Client: An aspartate in a loop of urease subunit beta from Haemophilus influenzae sits at the centre of this site, surrounded by an antibody Fv's side chains.

The target is: MIPGEYQLAEGDILANVGRKTVKIEVTNSGDRPIQVGSHYHFFETNNALKFDRTLARGMRLNVPSGNAVRFEPGEVKSVELVAFGGNQIIYGFHNQIDGKL

The starting Fv is: VH: QVQLVQSGAEVKKPGASVKVSCKAFGYTFTKHYIHWVRQAPGQGLEWVGWIAPSSGFTNYAQKFQGRVTMTRDTSISTAYMELSRLRSDDTAVYYCARKDFDYNAFDIWGQGTMVTVSS VL: DIQMTQSPSSVSASVGDRVTIACRASESIGYVLNWYQQRPGKAPQLLIYAASNLESGVPSRFSGSGSGTDFTLTINSLQPEDFATYYCQQVYVYPVTFGGGTKLEIK

Computed backbone of the complex, before any changes:
Amino acid sequence: MIPGEYQLAEGDILANVGRKTVKIEVTNSGDRPIQVGSHYHFFETNNALKFDRTLARGMRLNVPSGNAVRFEPGEVKSVELVAFGGNQIIYGFHNQIDGKL
Amino acid sequence: QVQLVQSGAEVKKPGASVKVSCKAFGYTFTKHYIHWVRQAPGQGLEWVGWIAPSSGFTNYAQKFQGRVTMTRDTSISTAYMELSRLRSDDTAVYYCARKDFDYNAFDIWGQGTMVTVSS
Amino acid sequence: DIQMTQSPSSVSASVGDRVTIACRASESIGYVLNWYQQRPGKAPQLLIYAASNLESGVPSRFSGSGSGTDFTLTINSLQPEDFATYYCQQVYVYPVTFGGGTKLEIK
């Protein structure tokens, strides 16, 4: 494991430059299932979903377009978030989160 | 009562590593992230990173990438921060803190662990 | 990264005075700003979250205000136990960042 490590480091740097992702844990503290679609601003999901919302600002589920993740009552589930392309969706949701944590 | 209790002070030489522990009491350890914050003598607060105790997911400040490793042992409700290749400007008090998801704030802090790096 | 600037860096005041500490963010953070008190030799303690909400057990002489980029911590009727350093913190985005602190000296 020597020259391949150099090549991997170069590839790893390029793969990471164009996309911001984060893995988070989400708990559904409610008594009903909650489903979140691939394009939804994860920060604005139902407040019964407990997670670090600072991590989700400007982020959506990193799942294929049209897919969703379902959170069953009481479930703890790990998901990956990815930043939205462009800023247009952030502006719309940004106004709704002013004055909220 | 909810509290975080940290390991004792450490004195290290440059180039060594240090591992600080942070044991949680009075709440479900896996339901909150643990953050680490340091404070050099007479200086302000500097965020180091977080660990999600259930999964082990981590996120580190860029300044510490490649030198810091955060781990945990859920069986004893304990988080760890290891900082390697120590240098004199790593001398600081290292705090662990719990981030409350509803308040979005560090509501519980450990007492701090003084790490001194001297030749 | 969002830079947090506190002013003044230190202030000297008498018991009973009203003290105001400012915190400015380099870009808008909405209301997502916290204040901490750190007494000498102690860990920081949460005073105020979301710009203006007092943490449980915090005396009512403390108050916070502001939104966007400009925030203020006010201590009415300063007490001897308020001798401490005060830090603002944004948690709008990672990396979370703190102001440089304001050391309050009781004269």

What holds them together?

Consultant: Numbering sequentially along each chain, that aspartate is target D52. It forms a salt bridge with heavy-chain K99, amid heavy-chain Y33 and F101 and light-chain Y94. The heavy chain also reaches the target's K23 to E25 strand, while the light chain meets target T54 and R57 on a helix. Every structure and binding effect here, however believable, is computed rather than measured.

Client: The first trial is heavy-chain S54->K + F57->Y + Y103->D. S54 grazes target E25, F57 rests on target K23, I24 and S78, and Y103 has no stable contact. What happens?

Consultant: The set is predicted to be tolerated, without gain, so the start remains the incumbent, our best so far. In a shifted pose, K54 meets target V76, and Y57 keeps the old contacts while adding target Q96. Tyrosine probably preserves the ring's role.

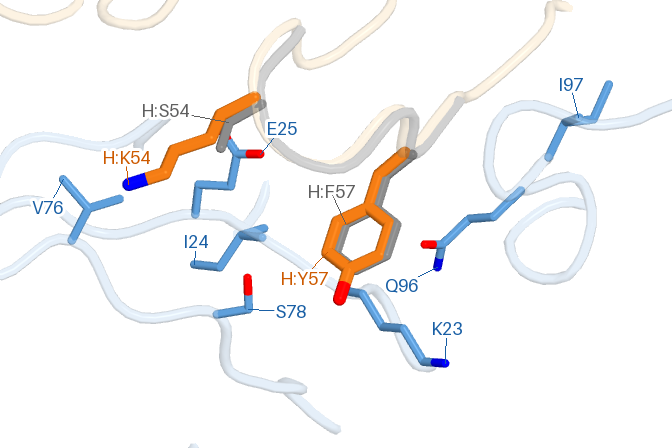
Heavy-chain F57->Y + S54->K near target K23, I24 and V76, with old side chains gray, new ones orange and target residues blue. The close-ups each come from a single predicted structure, whose polar contacts are dashed; the description keeps to bonds found in a majority of the models.

Client: What about heavy-chain W50->E + S55->K + K99->H? W50 lies against target L55, S55 hydrogen-bonds to target E25, and K99 engages target D52 and T54.

Consultant: This is expected to hurt badly. No reliable pose emerges. Losing the central salt bridge is a plausible cause, but the other mutations could contribute.

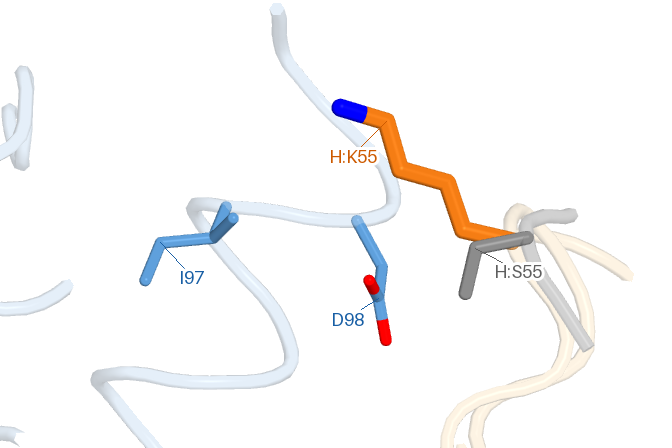
Heavy-chain S55->K with target I97 and D98.

Client: And heavy-chain W50->Y + light-chain Y31->H + A50->Y? Only the tryptophan has a steady partner, target L55.

Consultant: These are predicted to be tolerated, leaving the incumbent in place. Heavy-chain Y50 only brushes target D52 and L55, and heavy-chain F57 slides from target K23 and I24 to D98 and G99. The new contacts may offset the lost ones.

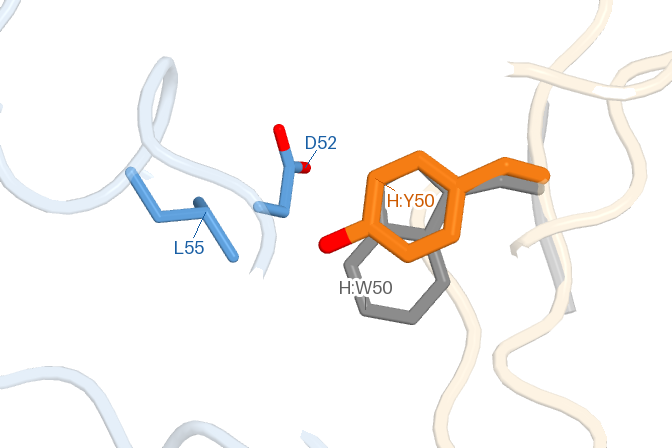
Heavy-chain W50->Y with target D52 and L55.

Client: Next is heavy-chain Y33->N + K99->A + light-chain Y92->S. Y33 touches target D52 and the E25 backbone, K99 pairs with D52, and Y92 contacts target R57.

Consultant: The combination is predicted to be severely damaging, and the Fv cannot be placed with confidence. Stripping both a ring and a positive charge from around target D52 may be responsible.

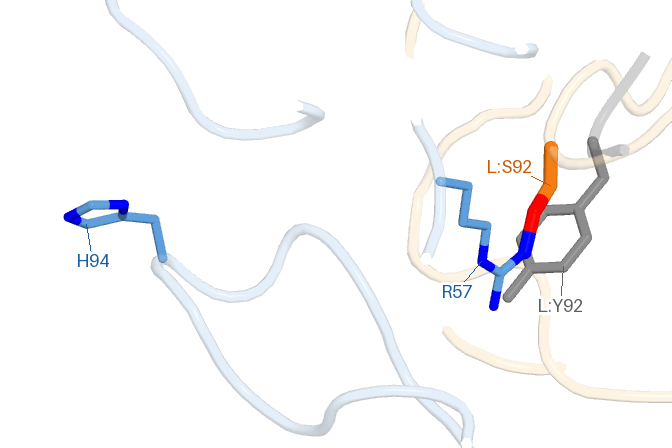
Light-chain Y92->S with target R57 and H94.

Client: How does heavy-chain K99->D + F101->L + D102->Q fare? K99 and D102 form salt bridges with target D52 and K50 respectively, and F101 covers target K50 through D52.

Consultant: It is expected to hurt greatly, with no trustworthy pose. Both charge pairs are removed, and an acid at heavy-chain 99 would probably repel target D52.

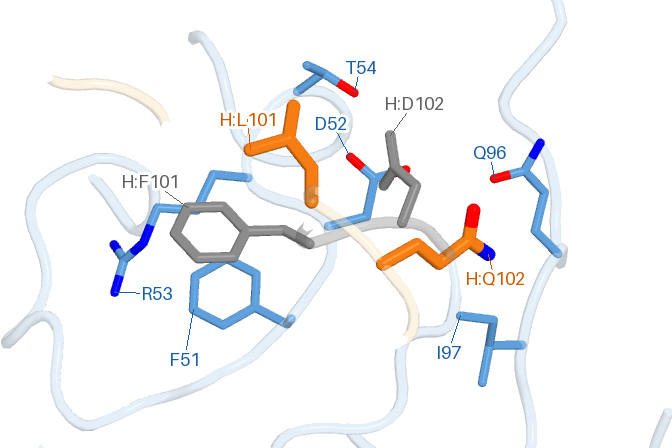
Heavy-chain F101->L + D102->Q with target F51, D52 and R53.

Client: What of light-chain V32->E? The valine only skims target R57.

Consultant: That mutation is predicted to be advantageous and enters the incumbent. The pose adjusts, and E32 lies against target R57 in a salt bridge. The longer, acidic side chain likely supplies a charge partner that valine cannot.

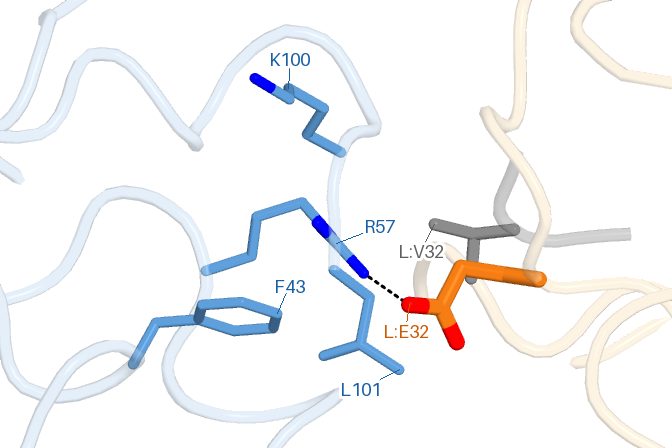
Light-chain V32->E with target F43 and R57.

Client: Consider heavy-chain Y33->L + S55->K + F57->I. Y33 and S55 hydrogen-bond to target E25, and F57 covers target K23, I24 and S78.

Consultant: This is expected to hurt. L33 still touches target D52 and I57 still meets the strand, but the side-chain hydrogen bonds from heavy-chain 33 and 55 disappear, which may explain the loss. K55 forms no salt bridge with target E25 despite its charge.

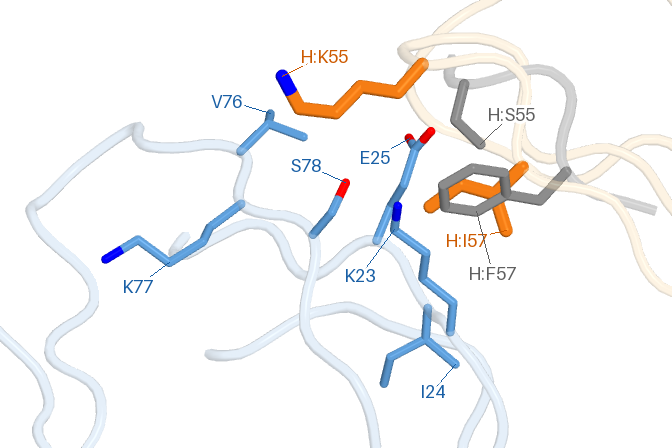
Heavy-chain F57->I + S55->K with target K23, E25 and V76.

Client: And heavy-chain A52->S + F57->Q + light-chain V93->T? A52 touches target E25, F57 lies along the same strand, and V93 grazes target T54.

Consultant: On this incumbent, the set is predicted to be damaging. T93 reaches target R57, but S52 finds no steady partner, Q57 hardly meets the strand, and heavy-chain Y33 and S55 lose their bonds to target E25. The shifted pose apparently loosens that edge.

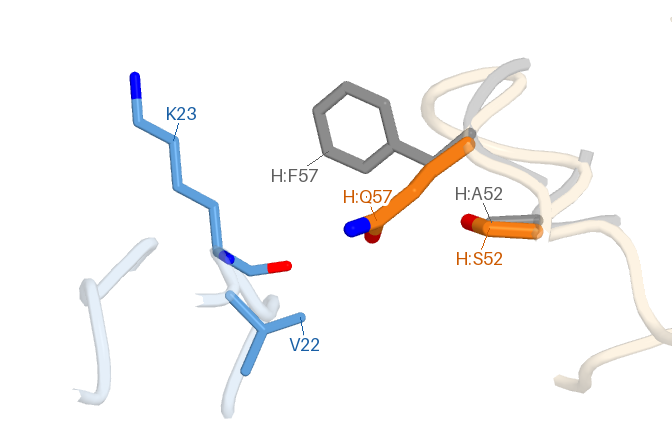
Heavy-chain F57->Q + A52->S with target V22 and K23.

Client: Next comes heavy-chain W50->M + N104->S + light-chain Y94->N. W50 touches target L55, N104 bonds to target T54, and Y94 contacts both while hydrogen-bonding to target D52.

Consultant: These mutations are expected to hurt. S104 keeps its bond, but M50 loses steady contact and N94 makes only glancing ones. Removing both aromatics probably leaves target L55 less well covered, although heavy-chain Y33 moves against it.

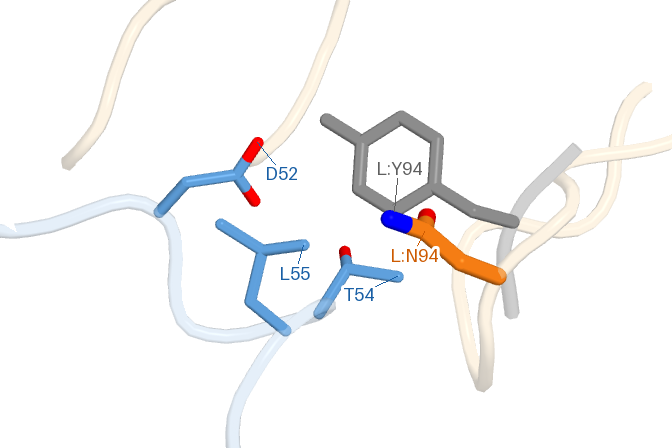
Light-chain Y94->N with target D52, T54 and L55.

Client: What does heavy-chain F57->E do alone, replacing the ring on target K23, I24 and S78?

Consultant: It is predicted to be damaging. E57 scarcely reaches target K23, and the pose moves, shedding contacts with target E25. A nearby lysine does not guarantee a salt bridge, and the lost packing seems to go unrepaid.

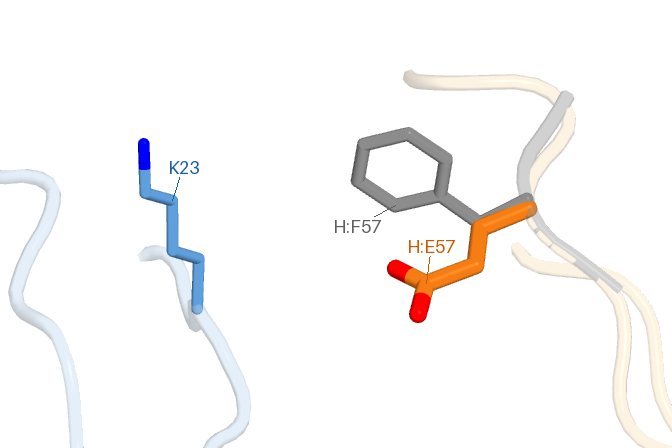
Heavy-chain F57->E with target K23.

Client: How about heavy-chain F57->V + N104->A + light-chain V93->H? F57 covers the strand, N104 bonds to target T54, and V93 brushes that threonine.

Consultant: This trial is expected to hurt. The pose is too uncertain to give contacts, though less strand packing and a missing hydrogen bond are reasonable suspects.

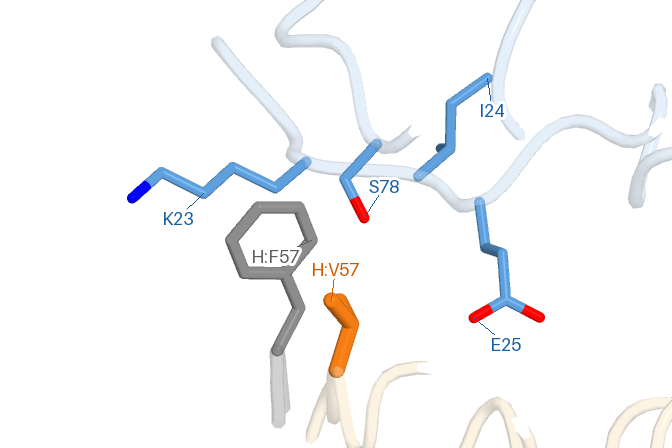
Heavy-chain F57->V with target K23, I24 and S78.

Client: Then heavy-chain H32->L + S54->L + N104->Q? H32 has no stable partner, the S54 backbone now bonds to target E25, and N104 bonds to target T54.

Consultant: Together they are expected to help slightly, and all join the incumbent. L32 stays out of contact, L54 rests on target E25 and V76, and Q104 hydrogen-bonds to the backbone of target F51 and R53. Glutamine's extra reach or leucine's packing could account for the gain.

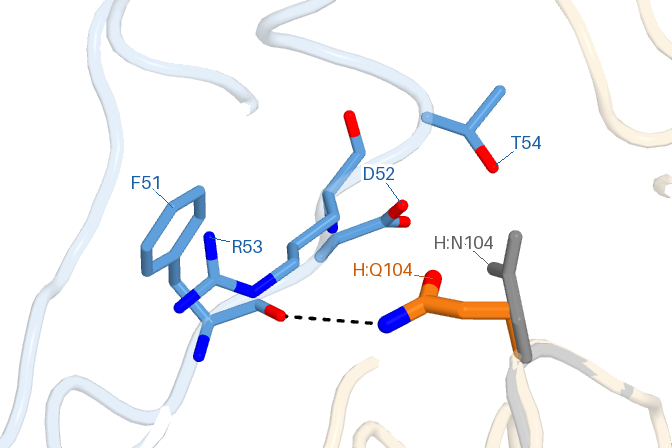
Heavy-chain N104->Q with target F51, R53 and T54.

Client: Heavy-chain A52->S + F57->Q + light-chain V93->T comes up again. Now A52 only grazes target E25, F57 still covers the strand, and V93 leans on target R57.

Consultant: This time the set is predicted to be advantageous, and it is carried forward. S52 hydrogen-bonds to target E25 and Q57 to the target K23 backbone, while T93 merely skims target T54. Light-chain E32 gains target F43, though some older E25 contacts go. The previous trial's mutations probably position the loop so that these polar groups find partners.

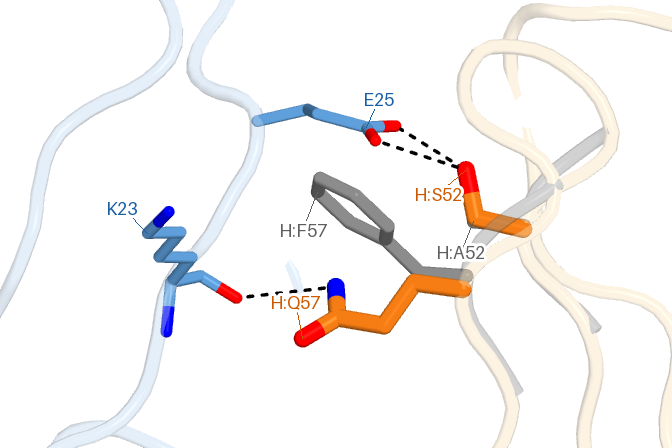
Heavy-chain F57->Q + A52->S with target K23 and E25.

Client: What about heavy-chain L54->R + light-chain E32->Y + T93->F? L54 touches target E25, E32 meets target F43 and R57, and T93 is just within reach of target T54.

Consultant: That is expected to hurt. R54 gains a salt bridge with target E25, and F93 contacts target Y6, Q7 and R57, but Y32 retains only F43. Losing the charge pair with R57 may outweigh those additions.

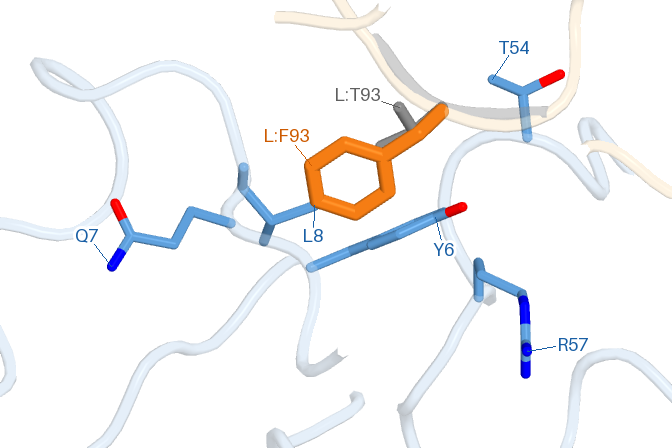
Light-chain T93->F with target Y6, Q7 and R57.

Client: And heavy-chain Y33->N + K99->Y + Q104->N? Y33 and K99 flank target D52, and Q104 holds the neighbouring target backbone.

Consultant: It is predicted to be very damaging, and no dependable pose results. Every trial replacing heavy-chain K99 ends this way, which suggests its charge matters, though it never changes alone.

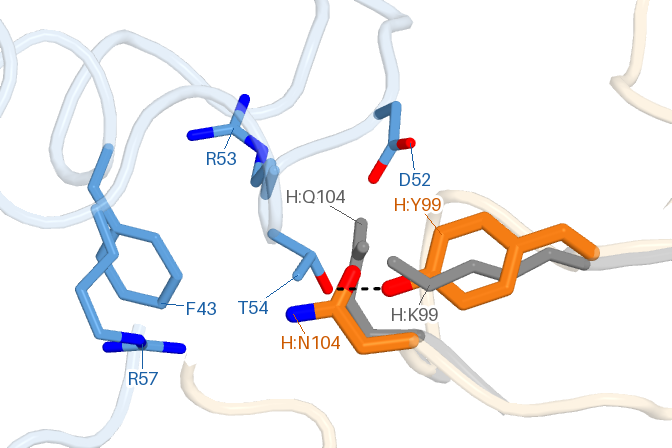
Heavy-chain Q104->N + K99->Y with target D52, R53 and T54.

Client: Next is heavy-chain L54->K + Q104->S + light-chain E32->V. L54 touches target E25, Q104 bonds to target F51 and R53, and E32 pairs with target R57.

Consultant: These are expected to hurt substantially. K54 forms a salt bridge with target E25, but the pose shifts, S104 and V32 both land on target L101, and several hydrogen bonds to the strand vanish. Giving up the backbone bonds and the R57 pairing together probably lets the Fv slip.

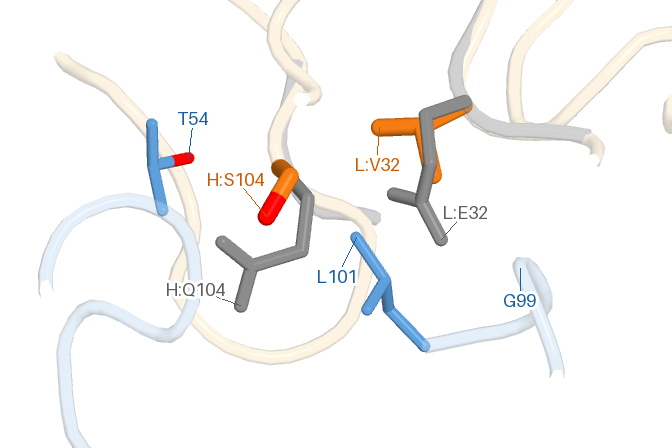
Heavy-chain Q104->S + light-chain E32->V with target T54, G99 and L101.

Client: How does heavy-chain L54->A + light-chain Y31->D + E32->D compare? L54 contacts target E25, Y31 has no lasting contact, and E32 meets target F43 and R57.

Consultant: The set is predicted to be tolerated, and the incumbent stands. A54 still touches target E25, D31 remains unengaged, and D32 keeps the R57 salt bridge without touching F43. Charge seems more important than length at light-chain 32.

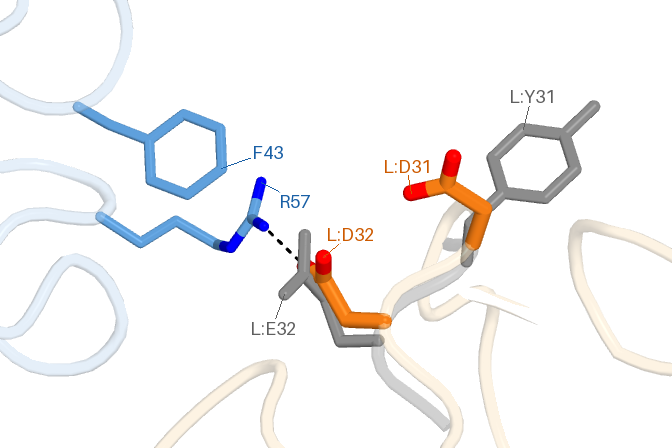
Light-chain E32->D + Y31->D with target F43 and R57.

Client: What of heavy-chain Q57->H + light-chain E32->L + Y92->Q? Q57 bonds to the target K23 backbone, while E32 and Y92 share target R57.

Consultant: This is expected to hurt, though with some doubt. H57 loses the backbone bond, L32 settles against target F43 and I97, and Q92 hydrogen-bonds to target R57. A neutral hydrogen bond may be a poor substitute for the salt bridge.

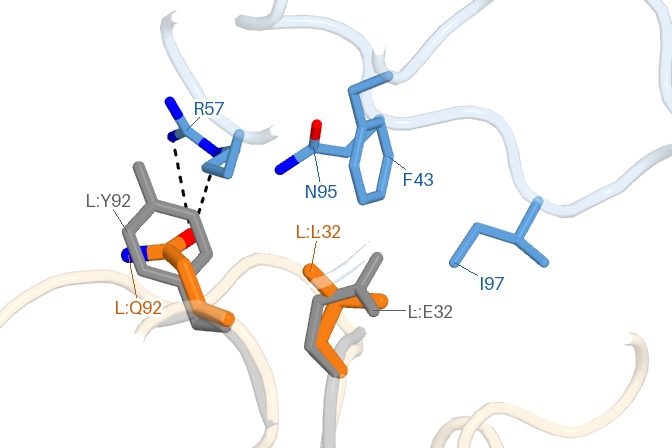
Light-chain E32->L + Y92->Q with target F43, R57 and I97.

Client: And heavy-chain Q57->Y + Q104->E + light-chain V91->L? The glutamines bond to the target backbone at K23, F51 and R53, and the V91 backbone bonds to target T54.

Consultant: The combination is predicted to be damaging. L91 keeps its bond, Y57 trades its own for packing against target K23 and E25, and E104 sits close to target D52. Glutamate lacks glutamine's hydrogen-bond donor and probably repels that aspartate.

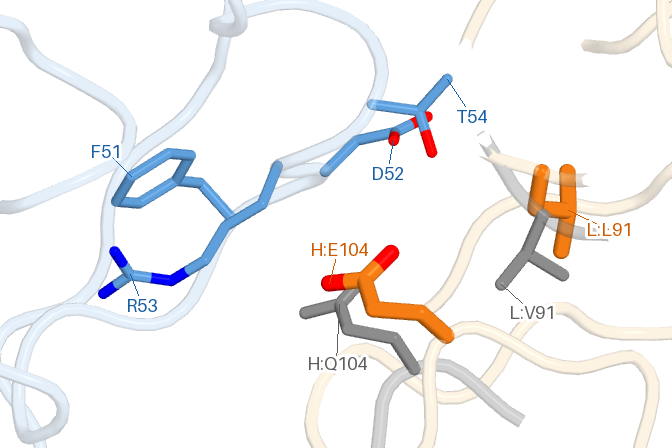
Heavy-chain Q104->E + light-chain V91->L with target F51, D52, R53 and T54.

Client: Which design comes out best overall?

Consultant: The incumbent carrying heavy-chain H32->L + A52->S + S54->L + F57->Q + N104->Q and light-chain V32->E + V93->T. It is predicted to be far better than the start, with moderate confidence in its modelled interface.

Its sequence is: VH: QVQLVQSGAEVKKPGASVKVSCKAFGYTFTKLYIHWVRQAPGQGLEWVGWISPLSGQTNYAQKFQGRVTMTRDTSISTAYMELSRLRSDDTAVYYCARKDFDYQAFDIWGQGTMVTVSS VL: DIQMTQSPSSVSASVGDRVTIACRASESIGYELNWYQQRPGKAPQLLIYAASNLESGVPSRFSGSGSGTDFTLTINSLQPEDFATYYCQQVYTYPVTFGGGTKLEIK

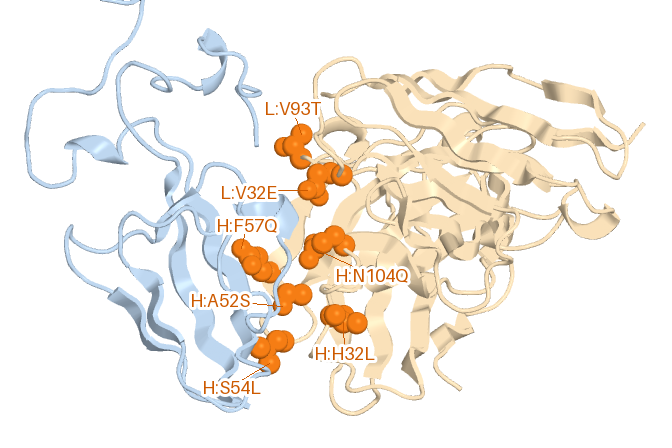
The whole final complex, with the target pale blue, the binder pale orange and side chains that differ from the start as orange spheres.

Client: So what does this target want from a binder?

Consultant: The predictions favor opposite charges at the loop and helix: heavy-chain K99 for target D52, heavy-chain D102 for target K50, and an acid at light-chain 32 for target R57. That acid is the only gain isolated by a single mutation. Around target D52 and L55 they favor aromatics at heavy-chain 33, 50 and 101 and light-chain 94, with a neutral glutamine at heavy-chain 104 reaching the target backbone.

Along the strand, they favor small hydroxyl side chains at heavy-chain 52 and 55 for target E25. Heavy-chain 57 suits an aromatic ring in the early designs, or glutamine once its surroundings let it reach the target K23 backbone. The predictions argue against acids at heavy-chain 57, 99 or 104, against stripping the central aromatics, and against trading the R57 salt bridge for extra contacts elsewhere.